The target was a cyclase from an Acidimicrobiaceae bacterium, possibly a single domain of the protein, with this sequence: MVQRATQSIVVAAAPSAVYSVVVDFDRYCDWVSDLKRIEVIERDDDGRALEVAFRAAAFGRSTKYALRYDYSQAPESLSWHQTWGDVTETMNGSYRFTGSLEVTTIVTYDLEVALAVPVPQFIQARASSRIQRHALVELKTRVEALS

Its binding site combined a helix with neighbouring loops and strands. The starting design against it was a 75-residue minibinder: QDSLKEKFKELLERFEELDDDDDDDEEKELLEFLKEVLRKLKEGGSDSKSREYYELEFNIAREVFEDFEEELEEQ

The predicted pose of the binder on its target:
Amino acid sequence: MVQRATQSIVVAAAPSAVYSVVVDFDRYCDWVSDLKRIEVIERDDDGRALEVAFRAAAFGRSTKYALRYDYSQAPESLSWHQTWGDVTETMNGSYRFTGSLEVTTIVTYDLEVALAVPVPQFIQARASSRIQRHALVELKTRVEALS
Amino acid sequence: QDSLKEKFKELLERFEELDDDDDDDEEKELLEFLKEVLRKLKEGGSDSKSREYYELEFNIAREVFEDFEEELEEQ
């Protein structure tokens, strides 16, 4: 069962500042609280991280997954799809960065999740919503701390 | 297997202690899900793959329950 949801947050920084944090994968373990390890598996011809493996704490255990990134709409948007995962069958998403007077950004996070075990739809929706909210809050906190 | 059953029983006790004033469909669905997983655990034996599967279901449910608890406290 796949859950799709959109959430947004306002970040007090220009879109380029937000985008720079999002693509700085080497720093992710500094600010993503549940992330234990990150590894860039593949880079594109421009040296950008194309496929990235993650080890994180979620659902009372260590979980591993990998995401493949699409830069075709960068820097206004960045999207990805999951290439493999142990507790998720699907984890595809995107960030969209909409600037306001170059001092604020609305970050819109679209996420599509399917868990590897059957759970009722409303439980999966709440789990997915929690994932999105945590990611947006931590991103906001990181970007604003760098400003 | 017995450790996982104990964790389920503790979560069920915490859930029942919330004493929600409304007949909330989400609360009933979460409780029914927890009871069904516990029933399957009692029936399904003790092999490690079944236990890992139910442990994941338990932890998903626990995280959703904690989110529900936080909503009630904010009221």

On the target, F59, V87, L115, V117, P118, V119, P120, F122 and I123 supplied nonpolar surface, while R61, R126, R130 and R133 supplied positive charge. The binder met them with its second helix (interface positions 26 to 33) and its third (52 to 71). All structures and outcomes described here were predicted by computation, and none came from an assay. Each trial applied mutations to the parent, the best design up to that point.

Trial 1 introduced Y53→K/V64→T. In the parent, Y53 lay against target V117 and P118, and V64 against target I123 and R126. The prediction, in a word, was better. K53 kept the contact with V117, while T64 only grazed the target helix, and several contacts elsewhere disappeared. These changes did not explain the gain, and neither mutation could be credited alone. Both were carried forward.

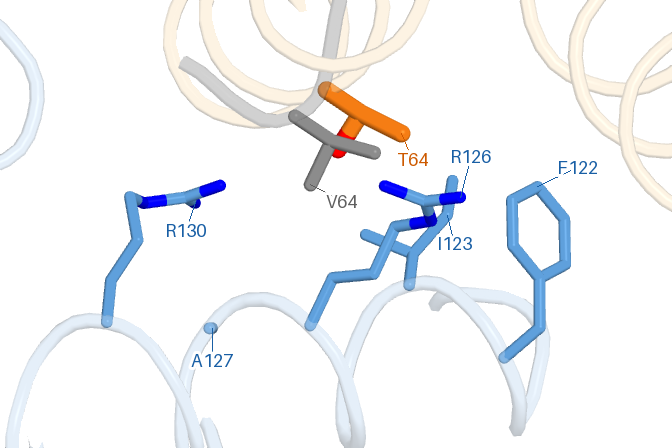
Binder V64→T near target F122, I123 and R126, with the old side chain gray, the new one orange and target residues blue. Throughout, dashed lines are the polar contacts of just the one model drawn; the text follows the consensus of the predictions, so the two can differ.

Trial 2 combined E26→Y/F33→M/D67→W. Binder E26 had touched target F122 and formed a salt bridge with R126, F33 had covered target V119, P120 and I123, and D67 had paired with target R130. Carrying these mutations, the binder was expected to attach far less firmly. It could not be placed reliably on the target, so no new contacts could be read. Removing two acids and an aromatic ring together may have left too little to orient it.

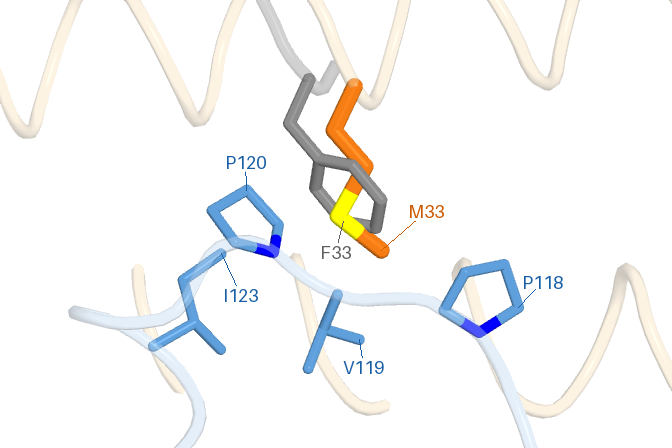
Binder F33→M near target V119, P120 and I123.

Trial 3 made E57→K/E63→W/E71→F. Binder E57 had rested on target V117, E63 had engaged target F59 and R130, and E71 had paired with target R126. Predicted binding was on par with that of the parent, which was retained. K57 added target P118 and W63 spread over target A58, F59, G60, A127 and R130, but F71 found no lasting partner. The added packing may have offset the lost salt bridges.

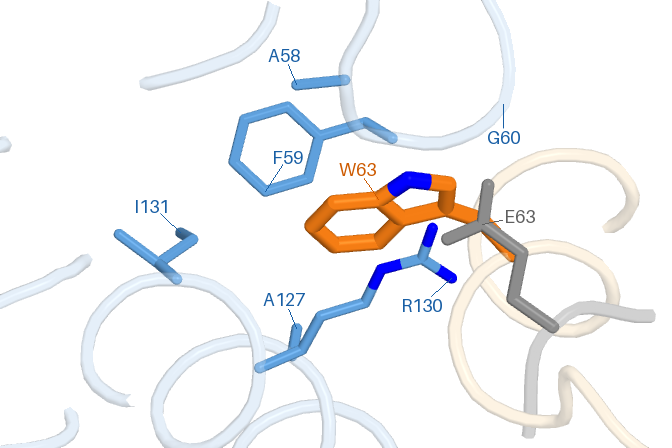
Binder E63→W among target A58, F59, G60, A127 and R130.

Trial 4 tested N59→D. The binder's asparagine had leaned on target F59 and hydrogen-bonded to its backbone. Checked in silico, the mutation looked like an upgrade. D59 gave up those contacts for a salt bridge with target R61, while binder R62 took over bonding to the F59 backbone and binder L56 shifted from F59 to R61. Aspartate has nearly the shape of asparagine, so placing a negative charge beside an arginine was the likely benefit. D59 joined the parent.

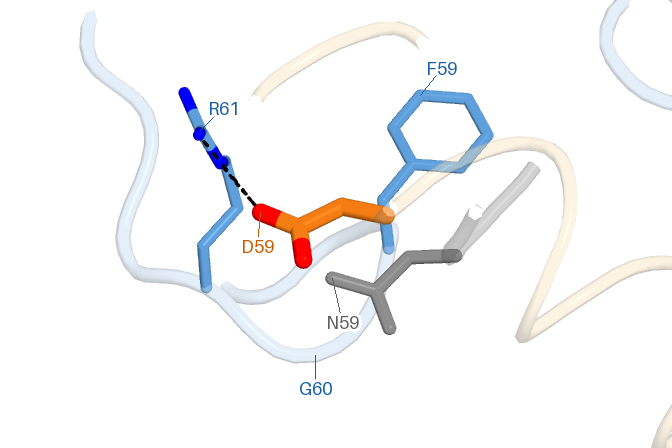
Binder N59→D beside target F59, G60 and R61.

Trial 5 made I60→L, at a residue that had touched target F59 and V119. With this mutation, the modelled binder gripped the target better. L60 lay against target F59, L115 and I123, and binder R62 and E63 now hydrogen-bonded to the backbone of target G60. Leucine matches isoleucine in size but branches farther from the main chain, which probably suited this nonpolar surface and let the neighbouring residues settle. L60 was kept.

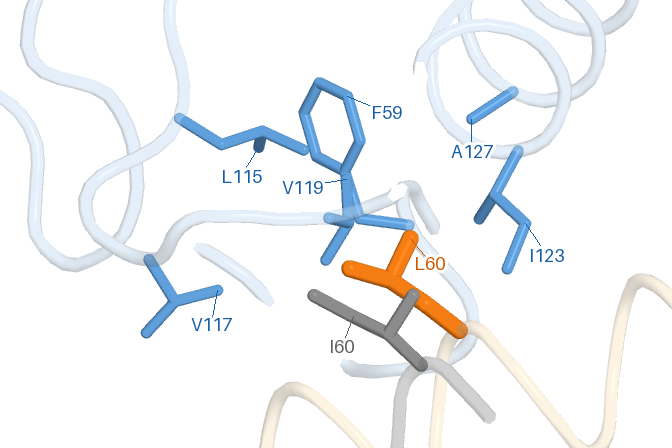
Binder I60→L among target F59, L115, V119 and I123.

Trial 6 paired D67→Y/E71→D. Binder D67 had bridged target R126 and R130, and E71 had shared R126. The predicted hold on the target loosened, and the parent stood. D71 preserved its salt bridge, whereas Y67 merely lay against the two arginines. Lost charge pairing at position 67 was a plausible cause, although the shorter acid at 71 could have contributed.

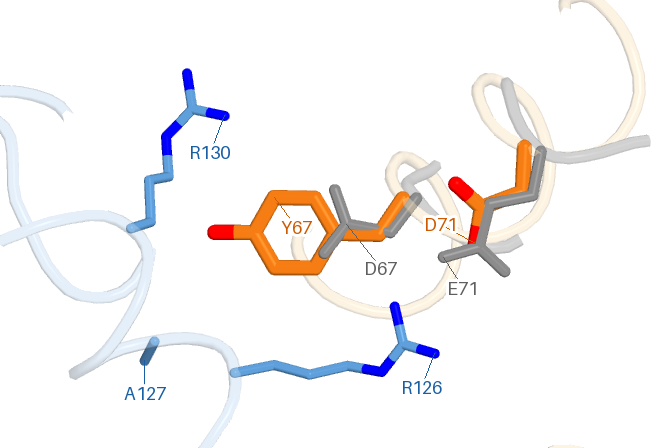
Binder D67→Y/E71→D facing target R126 and R130.

Trial 7 introduced E26→V, replacing the glutamate that touched target F122 and paired with R126. The computed verdict was worse, and the mutation was dropped. Valine still reached F122 but could form no salt bridge, suggesting that nonpolar contact was only part of what this position supplied.

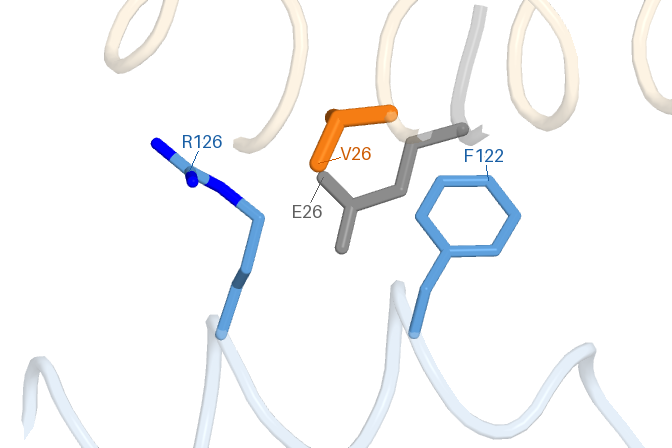
Binder E26→V beside target F122 and R126.

Trial 8 tested F33→L, at the ring that covered target V119, P120 and I123. Carrying leucine, the binder was predicted to attach less firmly, so F33 stayed. L33 made no consistent contact and the binder shifted, bringing its L12 and E16 onto target F122 while its E26 and E29 lost their places there. The larger, flat ring had apparently helped to fix the position of the second helix.

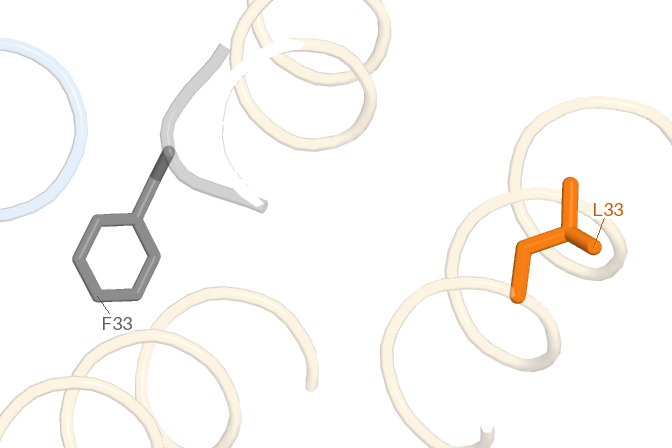
Binder F33→L, with the old binder laid onto the new pose and no target residue near enough to be drawn.

Trial 9 made E26→S, again at the binder's contact with target F122 and R126. Computed binding was worse than that of the parent, which remained in place. Serine touched F122, as binder L30 now did, but the salt bridge was absent. A small polar group seemed no substitute for a long, charged one.

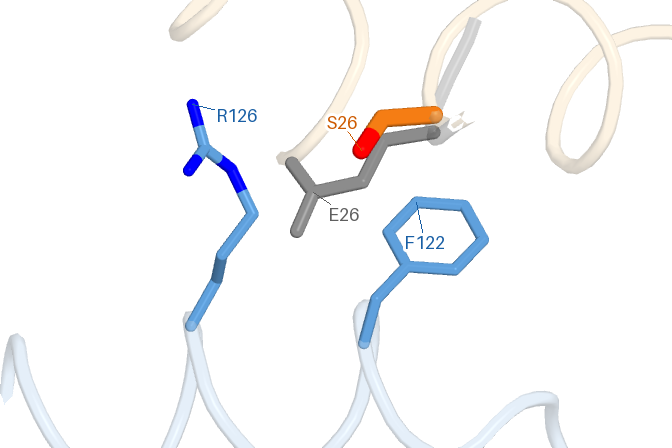
Binder E26→S beside target F122 and R126.

Trial 10 exchanged the same glutamate, the partner of target F122 and R126, through E26→T. In silico this looked like a large downgrade, and it was discarded. The contacts resembled those with serine, except that binder E57 also left target V117. The missing salt bridge probably mattered again, but the contacts did not clearly explain why threonine fared so poorly.

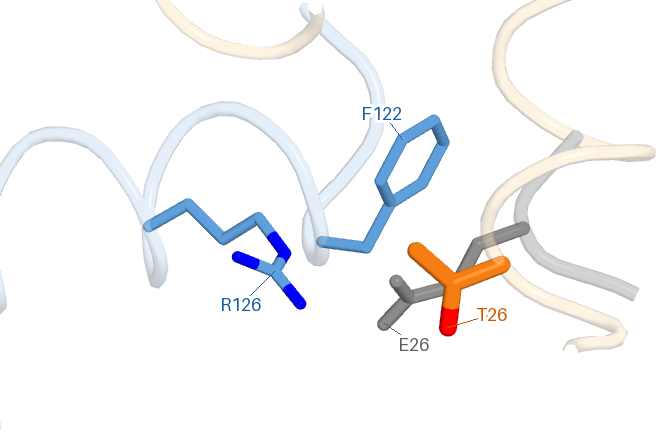
Binder E26→T beside target F122 and R126.

Trial 11 combined E26→Y/L30→F/E63→R. Binder E26 had engaged target F122 and R126, L30 had only brushed target F122 and I123, and E63 had linked the backbone of target G60 with R130. The modelled binder gripped the target worse, leaving the parent unchanged. Y26 touched F122 and F30 reached both F122 and I123, but two salt bridges were gone and R63 put a positive charge near target R130. The electrostatic cost likely outweighed the extra packing.

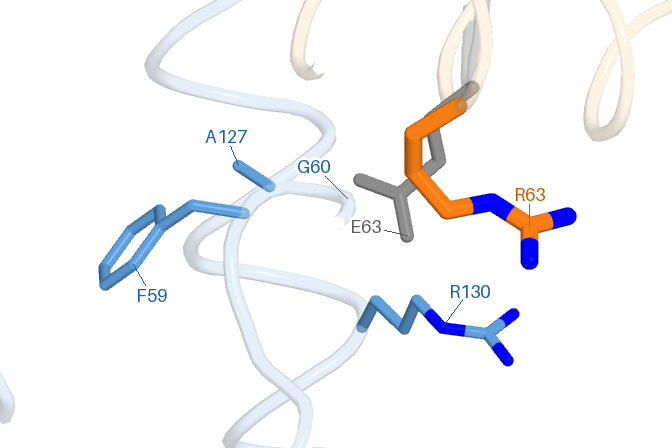
Binder E63→R near target F59, G60 and R130.

Trial 12 introduced E29→I/E63→Y. Binder E29 had rested on target F122, while E63 had bonded to target G60 and R130. The predicted hold loosened greatly, and neither mutation was kept. I29 added target P120, and Y63 covered target F59, G60, A127 and R130. However, binder positions 63 and 67 both lost their salt bridges to R130, with binder E66 forming one instead, and L60 left target I123. The ring may have disturbed its neighbours, though its effect could not be separated from that of I29.

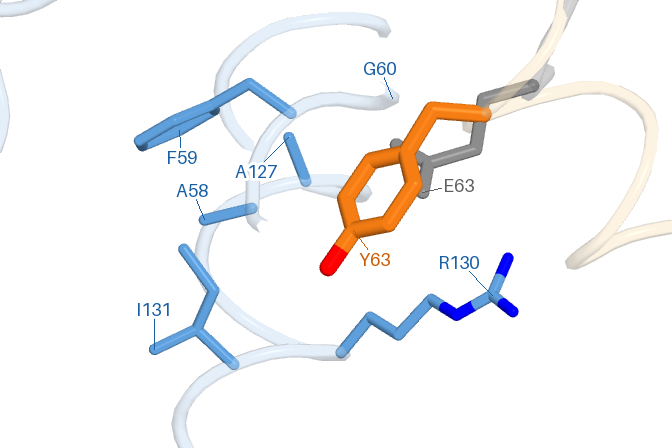
Binder E63→Y among target F59, G60, A127 and R130.

Trial 13 reversed a charge with E29→K, at a residue lying on target F122. In a word, the prediction was neutral, and E29 remained. Lysine kept the contact, and binder L30 also reached F122. Position 29 probably worked through the hydrocarbon stem that both side chains share, with little regard to the charge at the tip.

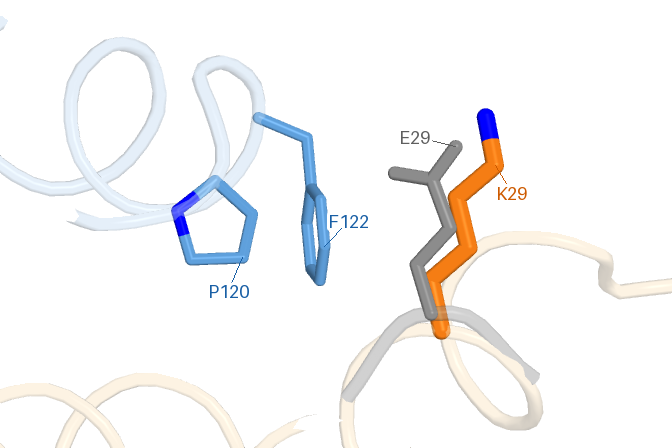
Binder E29→K near target P120 and F122.

Trial 14 made E26→I, where the parent touched target F122 and paired with R126. This binder was expected to attach less firmly and was set aside. Isoleucine retained F122 without the salt bridge, and binder F68 lost contact with R126, as it had with valine. A larger hydrophobic group apparently could not replace the acid either.

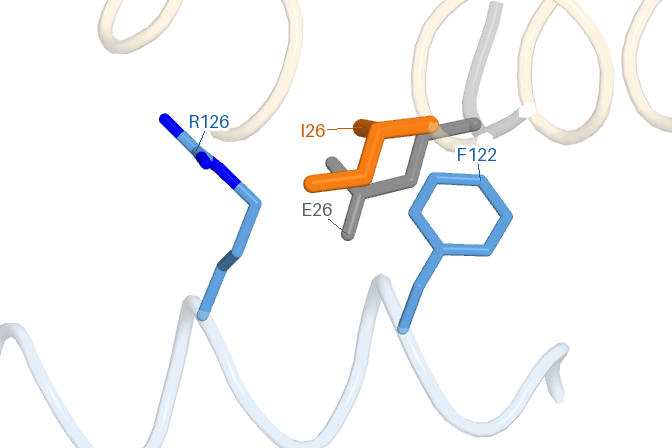
Binder E26→I beside target F122 and R126.

Trial 15 tested F68→L, at a ring that lay against target R126. Predicted binding was level with that of the parent, so F68 stayed. Leucine scarcely reached the arginine, which suggested that the ring's contact had contributed little.

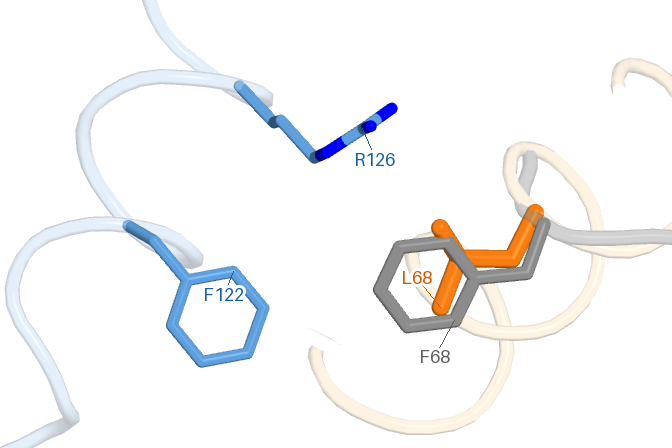
Binder F68→L near target F122 and R126.

Trial 16 paired E55→Q/L56→Q. Binder E55 had just skimmed target R61, while L56 had sat against target R61, V87 and V117. In the calculations the pair looked like an even trade, and it was not adopted. Q55 remained peripheral, Q56 kept the leucine's partners and hydrogen-bonded to the backbone of target D86, and binder E52 paired with R61. The new polar contacts may have balanced the cost of taking an amide out of water.

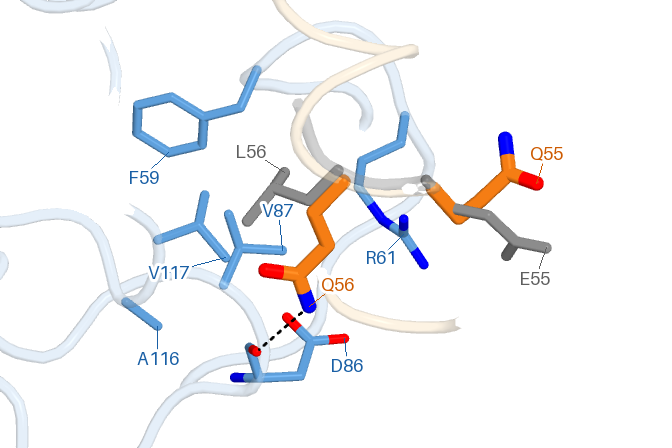
Binder E55→Q/L56→Q near target R61, D86, V87 and V117.

Trial 17 combined Y54→F/E57→Q/D67→E. Binder Y54 had no regular partner on the target, E57 had touched target V117, and D67 had bridged target R126 and R130. With these mutations, the binder was predicted to grip better. F54 stayed out of contact, Q57 added a hydrogen bond to the backbone of target P118, and E67 kept both salt bridges. Glutamine can donate a hydrogen bond to a backbone carbonyl, which charged glutamate cannot. That offered one explanation, although no variant isolated it. All three mutations entered the parent.

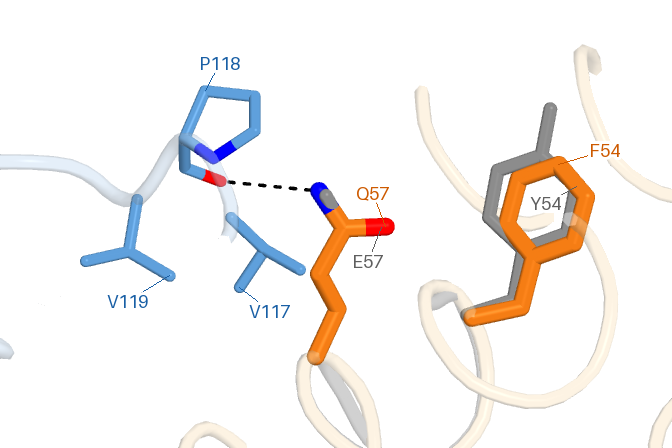
Binder Y54→F/E57→Q with target V117, P118 and V119.

Trial 18 introduced E29→W/L60→Y/E63→W. Binder E29 had touched target P120 and F122, L60 had fitted against target F59, L115 and I123, and E63 had bonded to target G60 and R130. The computed hold loosened sharply, and the parent was retained. W29 kept only F122, while Y60 traded I123 for target V117 and V119 and bonded to the backbone of target V87. W63 lay on target F59, A127 and R130 without a salt bridge, and binder D59 and R62 both lost G60. Three bulky rings may have been more than the interface could accept without disturbing its polar contacts.

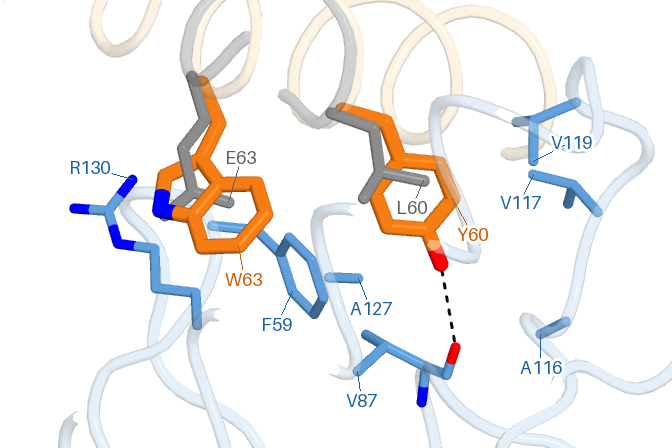
Binder L60→Y/E63→W among target F59, V87, V117, V119, A127 and R130.

The best design overall came from trial 17 and was predicted to bind far better than the starting design. It carried Y53→K/Y54→F/E57→Q/N59→D/I60→L/V64→T/D67→E, giving this sequence: QDSLKEKFKELLERFEELDDDDDDDEEKELLEFLKEVLRKLKEGGSDSKSREKFELQFDLARETFEEFEEELEEQ

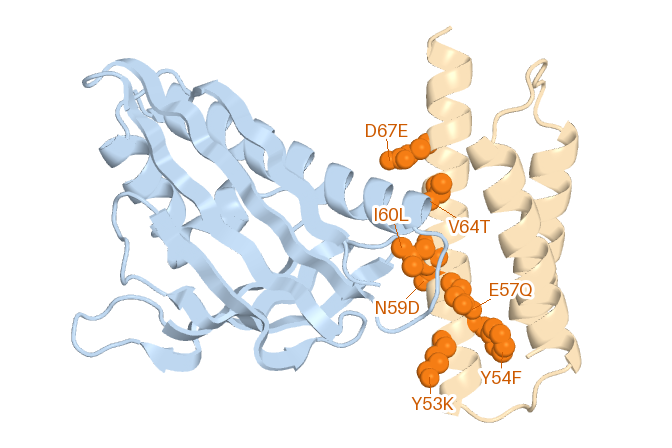
The final complex, with the target pale blue, the binder pale orange and the side chains that differ from the start as orange spheres.

The predictions favored a binder that met the target's arginines with acids and its nonpolar surface with well-fitted hydrophobic groups. Single mutations gave the clearest evidence: glutamate at binder position 26 for target R126, aspartate at 59 for target R61, phenylalanine at 33 over target V119, P120 and I123, and leucine at 60 against target F59, L115 and I123. Combined mutations gave less direct support to acids at 63 and 67, facing target R130 and R126, to glutamine at 57 beside the backbone of target P118, and to the pair K53 and T64. Binder positions 29, 56 and 68 appeared more tolerant, accepting lysine, glutamine and leucine respectively.

The predictions disfavored uncharged replacements at 26 and leucine in place of the ring at 33. They also weighed against combinations that put a positive charge beside target R130 or bulky aromatics at 60, 63 or 67, which at best broke even. Against this target, they favored preserving charge pairs and backbone hydrogen bonds over covering more surface with larger side chains.